# A nanobody against the RNA-binding protein KhpA

Target, KhpA from Acidobacteriaceae (possibly one domain of it): MSDERSIPAVGADDTHTLVTQIARALVDHPEAVLVQAVEREECTILRLHVSESDIGKVIGKQGRTAHSLRTILSAVSMKYHHRYTLDIVENNPAPHAVPAPMMSPEPPA

Starting binder, a 122-residue nanobody: QVQLQESGGGLVQAGGSLRLSCAASGRTSSIKFMGWFRQAPGKEREFVAAVLWSDGSTYNADSVKGRFTISRDNAKNTVSLQMNSLKPEDTAVYYCAATRQYDLNEEDYDYWGQGTQVTVSS

Co-folded model of the target and the binder:
């Protein structure tokens, strides 16, 4: 069992909270908001899950709301010297709500 | 390090209820999610429910929605799982688990309890 991903990057708590609270403020179903932080060596990808009916509210007209969120994260990335990016998940259920065959069925050989 | 201690398992008839508890001790300030997994004989371990420690938001697997309720006690670093309307297919070893990552996938959980048996007879 590997422990290399057991400690979130610097700023992960702040960015997770920030994205979660902004998303809850924008949507009709705040109880369905889930932010997953996927750690990479050079960045952290924040995957935002919302109710299907709320996807448009976090993207916004012509993508303006999503663009603003990414701009804020870019500024936060400068503060922490670590890249935080936003992925608004569409047409995919949250990991715990999907009987996905296996999220990582193939360990690195 | 974090230590997790489960309690509350046992034998119950179908349609009955049980309440599991899990107490966390040690360096608990780093926990992001705390919750429950279960493993039935011959099956892979599966997610049941978790609470986001920072704000108390709860997440449940579809198979237990409406029947199981996870809750936390902020003052005691504990979570509880109220299991109602139990079915024989809920028979499993239930594991308390905690993660330092913002993810609910089993592979991201760093700390595990020893497990407690829940048996639902028909």

Numbering runs sequentially along each chain, with no antibody scheme. The starting binder covers a helical face of the target (Asp13, His16, Arg24), a neighbouring strand (Leu34 to Ala37), and loops near both ends of the chain (Arg5, Ser6, His96). All structures and outcomes here are computed predictions, untested by experiment.

Every mutation is in the binder. Each candidate is built on the current lead and compared with it, beginning with the starting design.

## CDR2 and CDR3 contacts

The first candidate is D55W + R100V. Binder Asp55 forms a salt bridge with target Arg24, while Arg100 hydrogen-bonds to and rests against target Ser6. Predicted affinity decreases. The model cannot place this binder reliably, so its new contacts are unknown. Both mutations trade a charged side chain for a hydrophobic one, and either loss could matter.

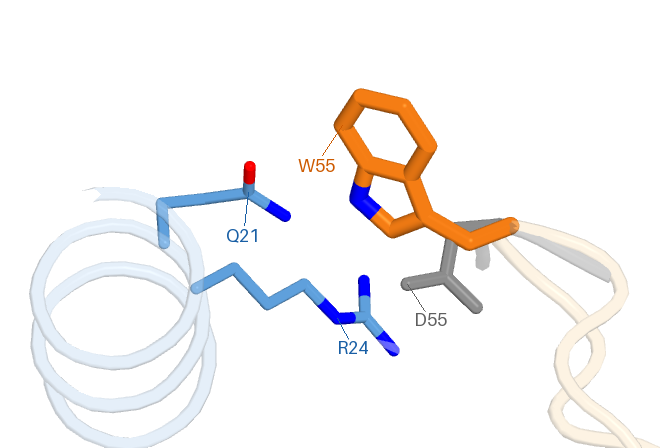
D55W near target Gln21 and Arg24, overlaid on the earlier pose, with the old side chain gray, the new one orange and target residues blue. The close-ups each come from a single predicted structure, whose polar contacts are dashed; only those that persist from model to model count as bonds in the text.

L52T + R100K changes binder Leu52, which lies against target His16, along with the Arg100 contact to Ser6. The candidate underperforms in silico, and its pose is uncertain. Lysine preserves the positive charge, but threonine is shorter and more polar than leucine and may cover the histidine less well.

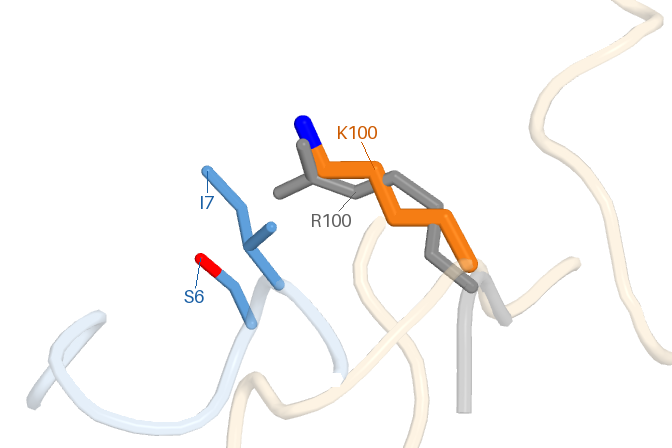
R100K overlaid on the earlier pose, with target Ser6 and Ile7.

Next comes Y59Q + R100L. Binder Tyr59 hydrogen-bonds to the backbone of target Val33 and contacts Leu34 and His96; Arg100 again starts on Ser6. Predicted affinity falls, with no dependable pose. Glutamine can form hydrogen bonds but lacks tyrosine's flat ring, and leucine has no polar group to offer Ser6.

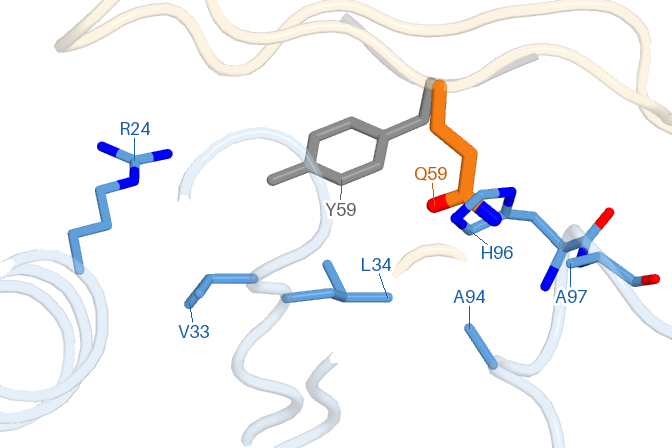
Y59Q overlaid on the earlier pose, with target Arg24, Val33, Leu34, Ala94, His96 and Ala97.

Y59V + L104D alters two binder residues that both touch target Leu34. The starting design outperforms it in silico. No clear binding mode emerges, but a small valine and a charged aspartate would plausibly leave this hydrophobic residue poorly covered.

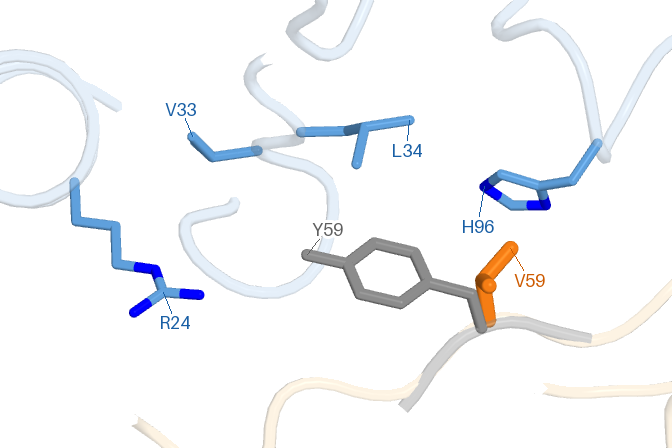
Y59V overlaid on the earlier pose, with target Arg24, Val33, Leu34 and His96.

Y59W + E107Y replaces the same tyrosine together with binder Glu107, which only grazes target Arg5 and Ser104. Predicted affinity decreases and the placement is unresolved. Tryptophan is aromatic, but bulkier and without the hydroxyl. Taken together, these Tyr59 variants suggest that ring and hydroxyl work as a unit, although each carries a second mutation.

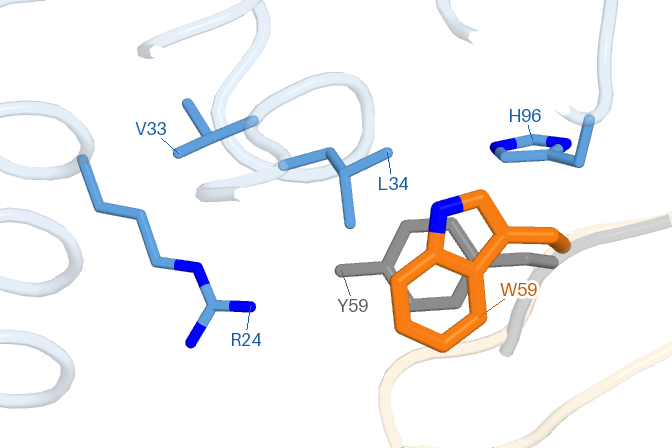
Y59W overlaid on the earlier pose, with target Arg24, Val33, Leu34 and His96.

## Around Leu34, the helix and the N-terminal loop

In F33Y + L52V, the original binder residues sit against target Leu34 and His16, respectively. The pair underperforms in silico, leaving the model unsure of the pose. Even these conservative changes may disturb a close fit, since one adds a hydroxyl beside a hydrophobic contact and the other shortens a side chain.

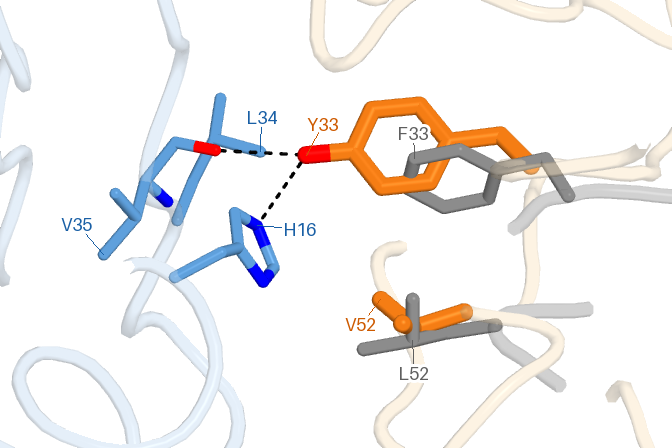
F33Y + L52V with target His16, Leu34 and Val35.

S57F + L104R replaces binder Ser57, hydrogen-bonded to target Arg24, and Leu104, which touches Leu34. Predicted affinity drops, and no trustworthy pose results. Phenylalanine cannot reproduce the serine's hydrogen bond, while arginine, like aspartate before it, brings charge to a hydrophobic spot.

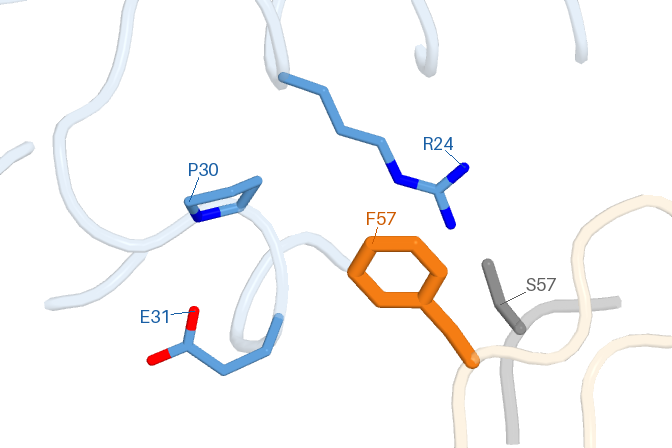
S57F with target Arg24, Pro30 and Glu31.

S57D + N105M revisits the serine on target Arg24 and changes binder Asn105, which brushes Gln36. This candidate underperforms in silico. Aspartate might seem a natural partner for arginine, but the pose is too uncertain to show any salt bridge, and the cause remains unclear.

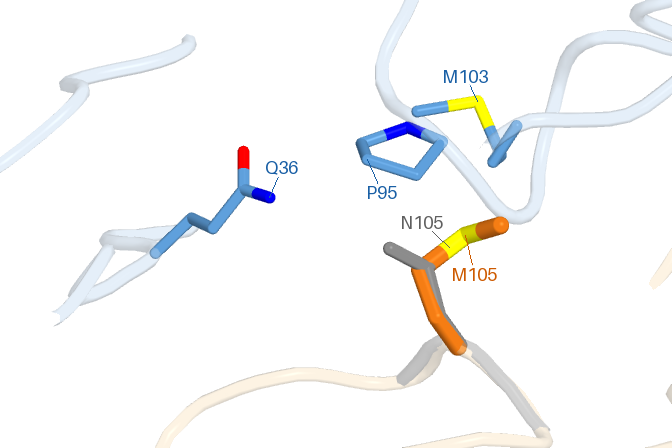
N105M overlaid on the earlier pose, with target Gln36, Pro95 and Met103.

L52I + D55S changes the binder's contacts with target His16 and Arg24 together. Predicted affinity decreases, again without a settled pose. Isoleucine branches closer to the backbone than leucine, as threonine and valine do, which may fit poorly against His16. Serine also gives up the charge needed for the salt bridge.

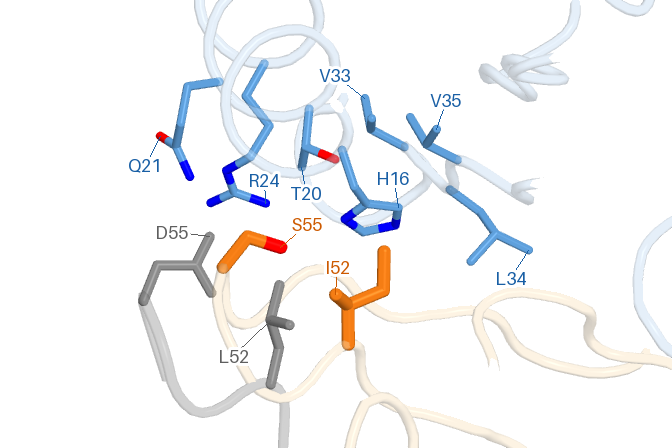
L52I + D55S with target His16, Thr20, Gln21, Arg24, Val33, Leu34 and Val35.

R100S + Q101E addresses the target's N-terminal loop, where binder Arg100 meets Ser6 and Gln101 touches Arg5 and hydrogen-bonds to its backbone. The result underperforms in silico and cannot be positioned with confidence. Making CDR3 more negative may be unfavorable near a loop that also holds Asp3 and Glu4.

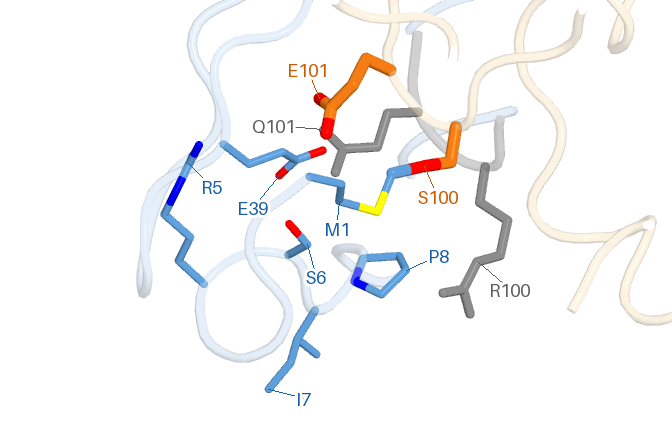
R100S + Q101E with target Met1, Arg5, Ser6, Ile7, Pro8 and Glu39.

## The margins of the interface

S30R + T58G changes a CDR1 residue and a CDR2 residue, neither in steady contact with the target. Predicted affinity increases sharply, and this becomes the current lead. The new residues make no steady contact either; the pose shifts, and binder Tyr59 stops packing against target His96. The contacts do not explain the gain. Glycine may let CDR2 settle differently, but its effect cannot be separated from that of Arg30.

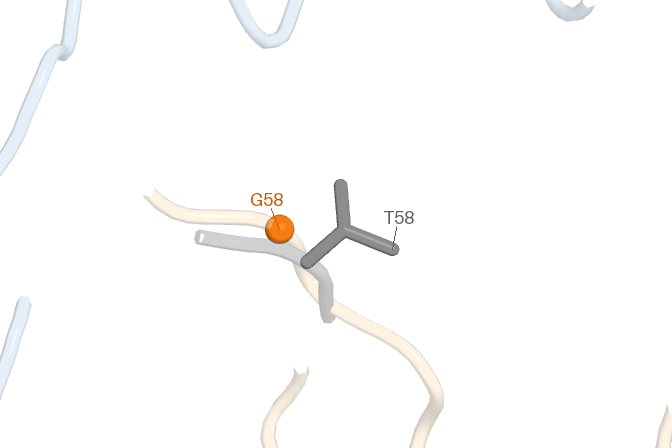
T58G, with no target residue close enough to be drawn.

Q101E + D110K follows. In the current lead, binder Gln101 rests on target Ser6, and Asp110 has no stable partner. Predicted affinity falls steeply. In a shifted pose, Glu101 only skims Ser6, Lys110 finds no partner, and binder Tyr102 loses its packing against target Asp13. Both candidates carrying Glu101 fare worse, consistent with an acid being unwelcome beside this loop.

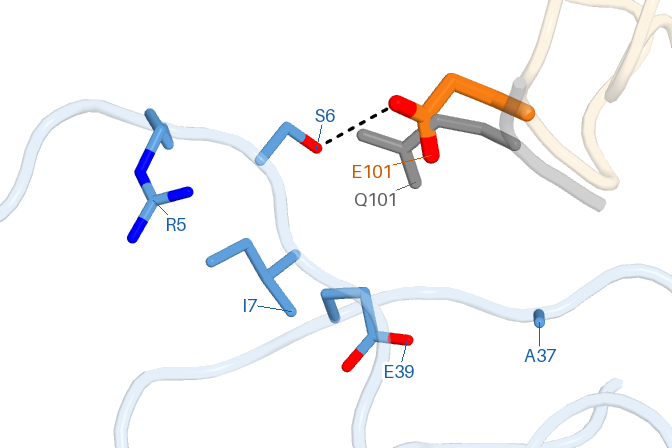
Q101E with target Arg5, Ser6, Ile7, Ala37 and Glu39.

## CDR3 and the target strand

D103N + L104I alters binder Asp103, hydrogen-bonded to target Gln36, and Leu104, which lies on Leu34. It outperforms the current lead in silico and replaces it. As the pose shifts, Asn103 lightly touches Gln36, Ala37 and Val38, the Ile104 backbone hydrogen-bonds to Gln36, and binder Tyr102 gives up its packing on Ala37. Shedding a charge while keeping position 104 hydrophobic may help CDR3 lie along the strand.

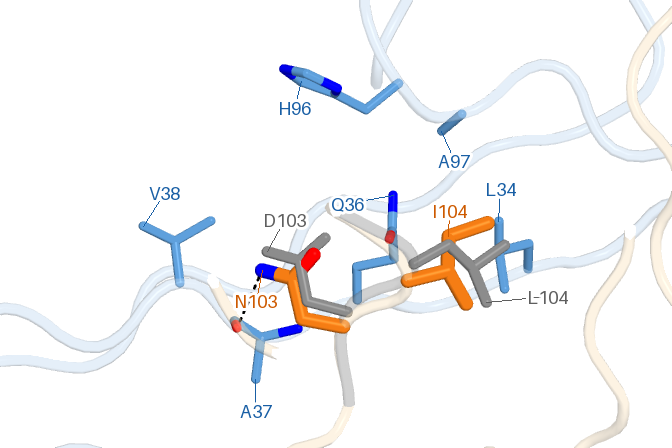
D103N + L104I with target Leu34, Gln36, Ala37, Val38, His96 and Ala97.

In D110G + Y111F, binder Asp110 now starts near the like-charged target Asp3, while Tyr111 has no steady contact. Predicted affinity is essentially unchanged, so the current lead stays. The pose moves, Gly110 grazes Asp3, Phe111 remains unengaged, and binder Tyr59 gains packing on target Val33. Removing the apparent repulsion brings no net benefit in this pairing.

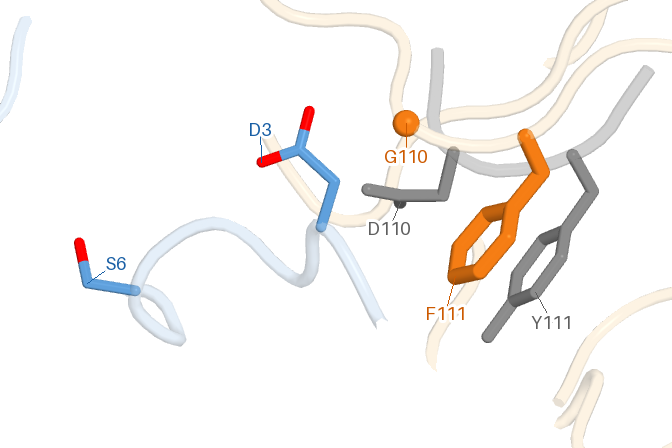
D110G + Y111F with target Asp3 and Ser6.

D108E + Y111F changes two binder residues that lack steady target contacts in the current lead. Predicted affinity increases, and both mutations are carried forward. Neither new side chain engages the target, but binder Gln101 gains a hydrogen bond to the Ser6 backbone and packing on Pro8, and Asn103 settles against Gln36. An indirect adjustment of CDR3 seems likely. Phe111 also appears in the preceding neutral candidate, which points toward Glu108 or the combination without isolating either.

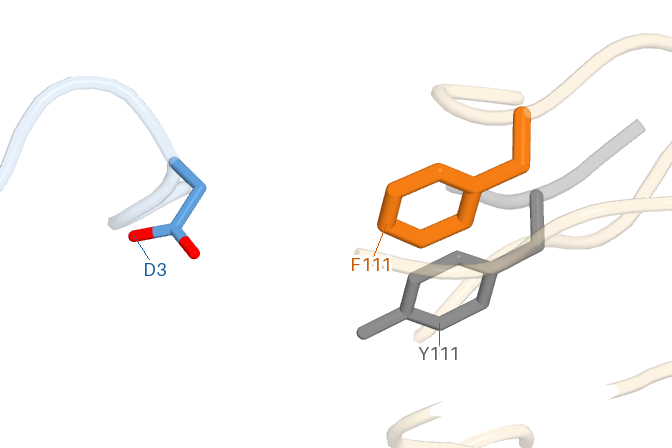
Y111F with target Asp3.

Y102L + N105F replaces a central binder residue and a peripheral one. Tyr102 contacts target Ala12, Asp13 and His16, hydrogen-bonds to Asp13, and pairs backbone to backbone with Ala37; Asn105 just reaches Gln36. The candidate underperforms in silico.

Leu102 keeps the packing and backbone pairing but loses the Asp13 hydrogen bond. Phe105 spreads over target Gln36, Val38 and Pro95 to Ala97, and in the shifted pose binder Asp62, Glu106 and Glu107 also engage the target's C-terminal tail. Meanwhile, Tyr59 loses its bond to Val33 and Gln101 leaves Pro8. The added contact with a probably flexible tail apparently does not repay these losses.

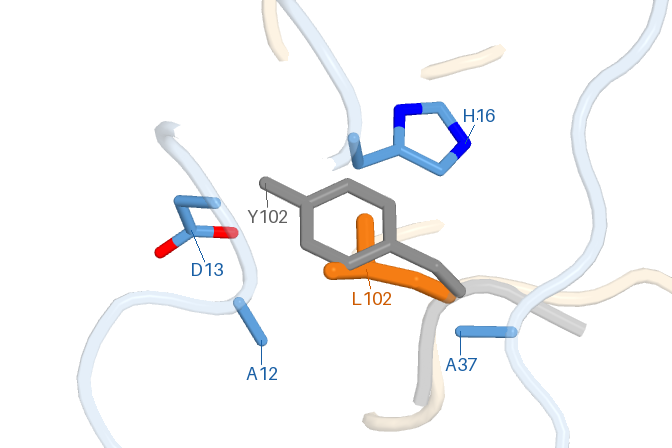
Y102L with target Ala12, Asp13, His16 and Ala37.

## The helix face and the loop contacts

L52P + D55N changes binder Leu52 on target His16 and Asp55 in its salt bridge with Arg24. Predicted affinity decreases sharply. The pose shifts, and neither new residue holds a steady contact. Proline may distort CDR2, while asparagine keeps aspartate's shape but not its charge, so the binder plausibly loses both holds on the helix at once.

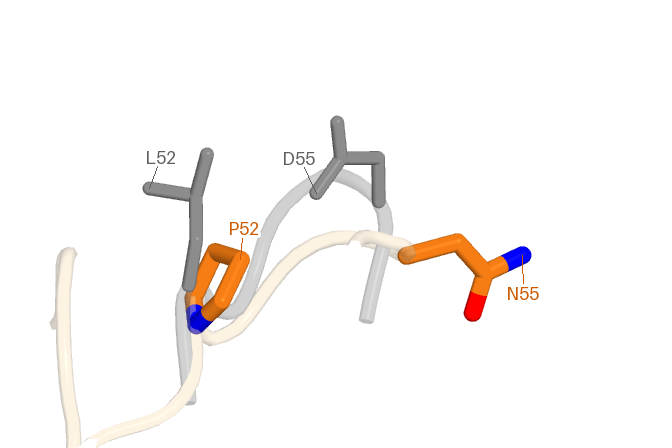
L52P + D55N, with the old binder overlaid on the new pose and no target residue close enough to be drawn.

R100H + N105D changes two lightly engaged binder residues: Arg100 now only brushes target Asp3, Ser6 and Pro8, and Asn105 skims Gln36. The candidate performs on a par with the current lead in silico and is not kept. With a shift in pose, His100 hydrogen-bonds to the Ser6 backbone and Asp105 to Gln36. These bonds may merely replace bonds to water. Arg100 appears replaceable here, which cautions against blaming it alone for the earlier declines.

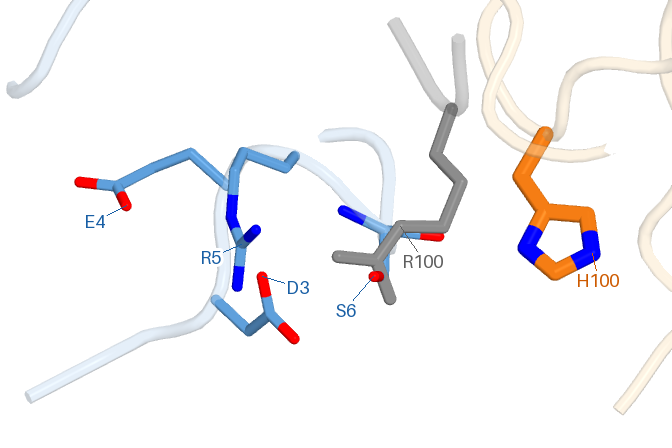
R100H with target Asp3, Glu4, Arg5 and Ser6.

## The assembled interface

The best design carries S30R + T58G + D103N + L104I + D108E + Y111F. It far outperforms the starting design in silico, and its interface is modelled with confidence.

Final binder: QVQLQESGGGLVQAGGSLRLSCAASGRTSRIKFMGWFRQAPGKEREFVAAVLWSDGSGYNADSVKGRFTISRDNAKNTVSLQMNSLKPEDTAVYYCAATRQYNINEEEYDFWGQGTQVTVSS

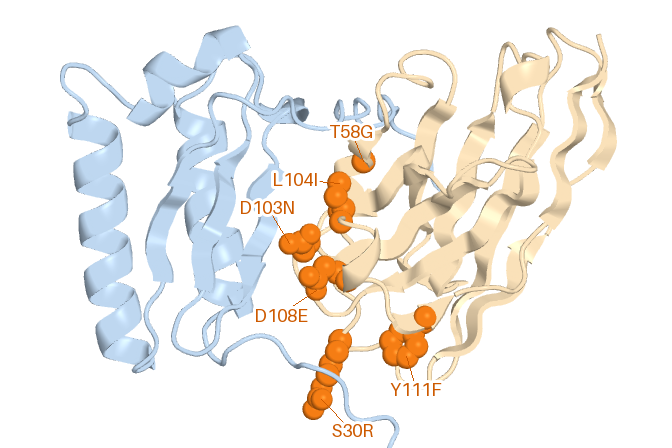
The whole final complex, with the target pale blue, the binder pale orange and side chains that differ from the start as orange spheres.

On the target's helical face, the predictions favor keeping the original binder residues: positive Lys32 opposite Asp13, Leu52 against His16, and acidic Asp55 with small, polar Ser57 at Arg24. Tyr102 links this face to the strand, with a ring for packing and a hydroxyl for Asp13.

Along the strand, they favor aromatic cover for target Leu34 from Phe33 and Tyr59, the latter also bonding to the Val33 backbone. Neutral Asn103 lies on Gln36 and bonds to the Ala37 backbone, while hydrophobic Ile104 bonds to Gln36 through its own backbone and touches Pro95. Uncharged Gln101 suits Ser6 and Pro8 in the N-terminal loop.

The target's tail supplies further contacts in the final model. Binder Gly58 pairs backbones with Val98, Phe47 meets Pro95, and framework residues Asn60, Asp62 and Lys65 hydrogen-bond to His96. These deserve some caution because the tail is probably mobile.

The predictions weigh against replacing Leu52, Asp55, Ser57 or Tyr59, placing an acid at 101 or a charge at 104, and trading the Tyr102 hydroxyl for more tail contact. Because the mutations come in pairs, each of these assignments is an inference. Overall, the predictions favor preserving the central contacts while making modest changes within CDR3 and at nearby positions that may shape the binder's loops.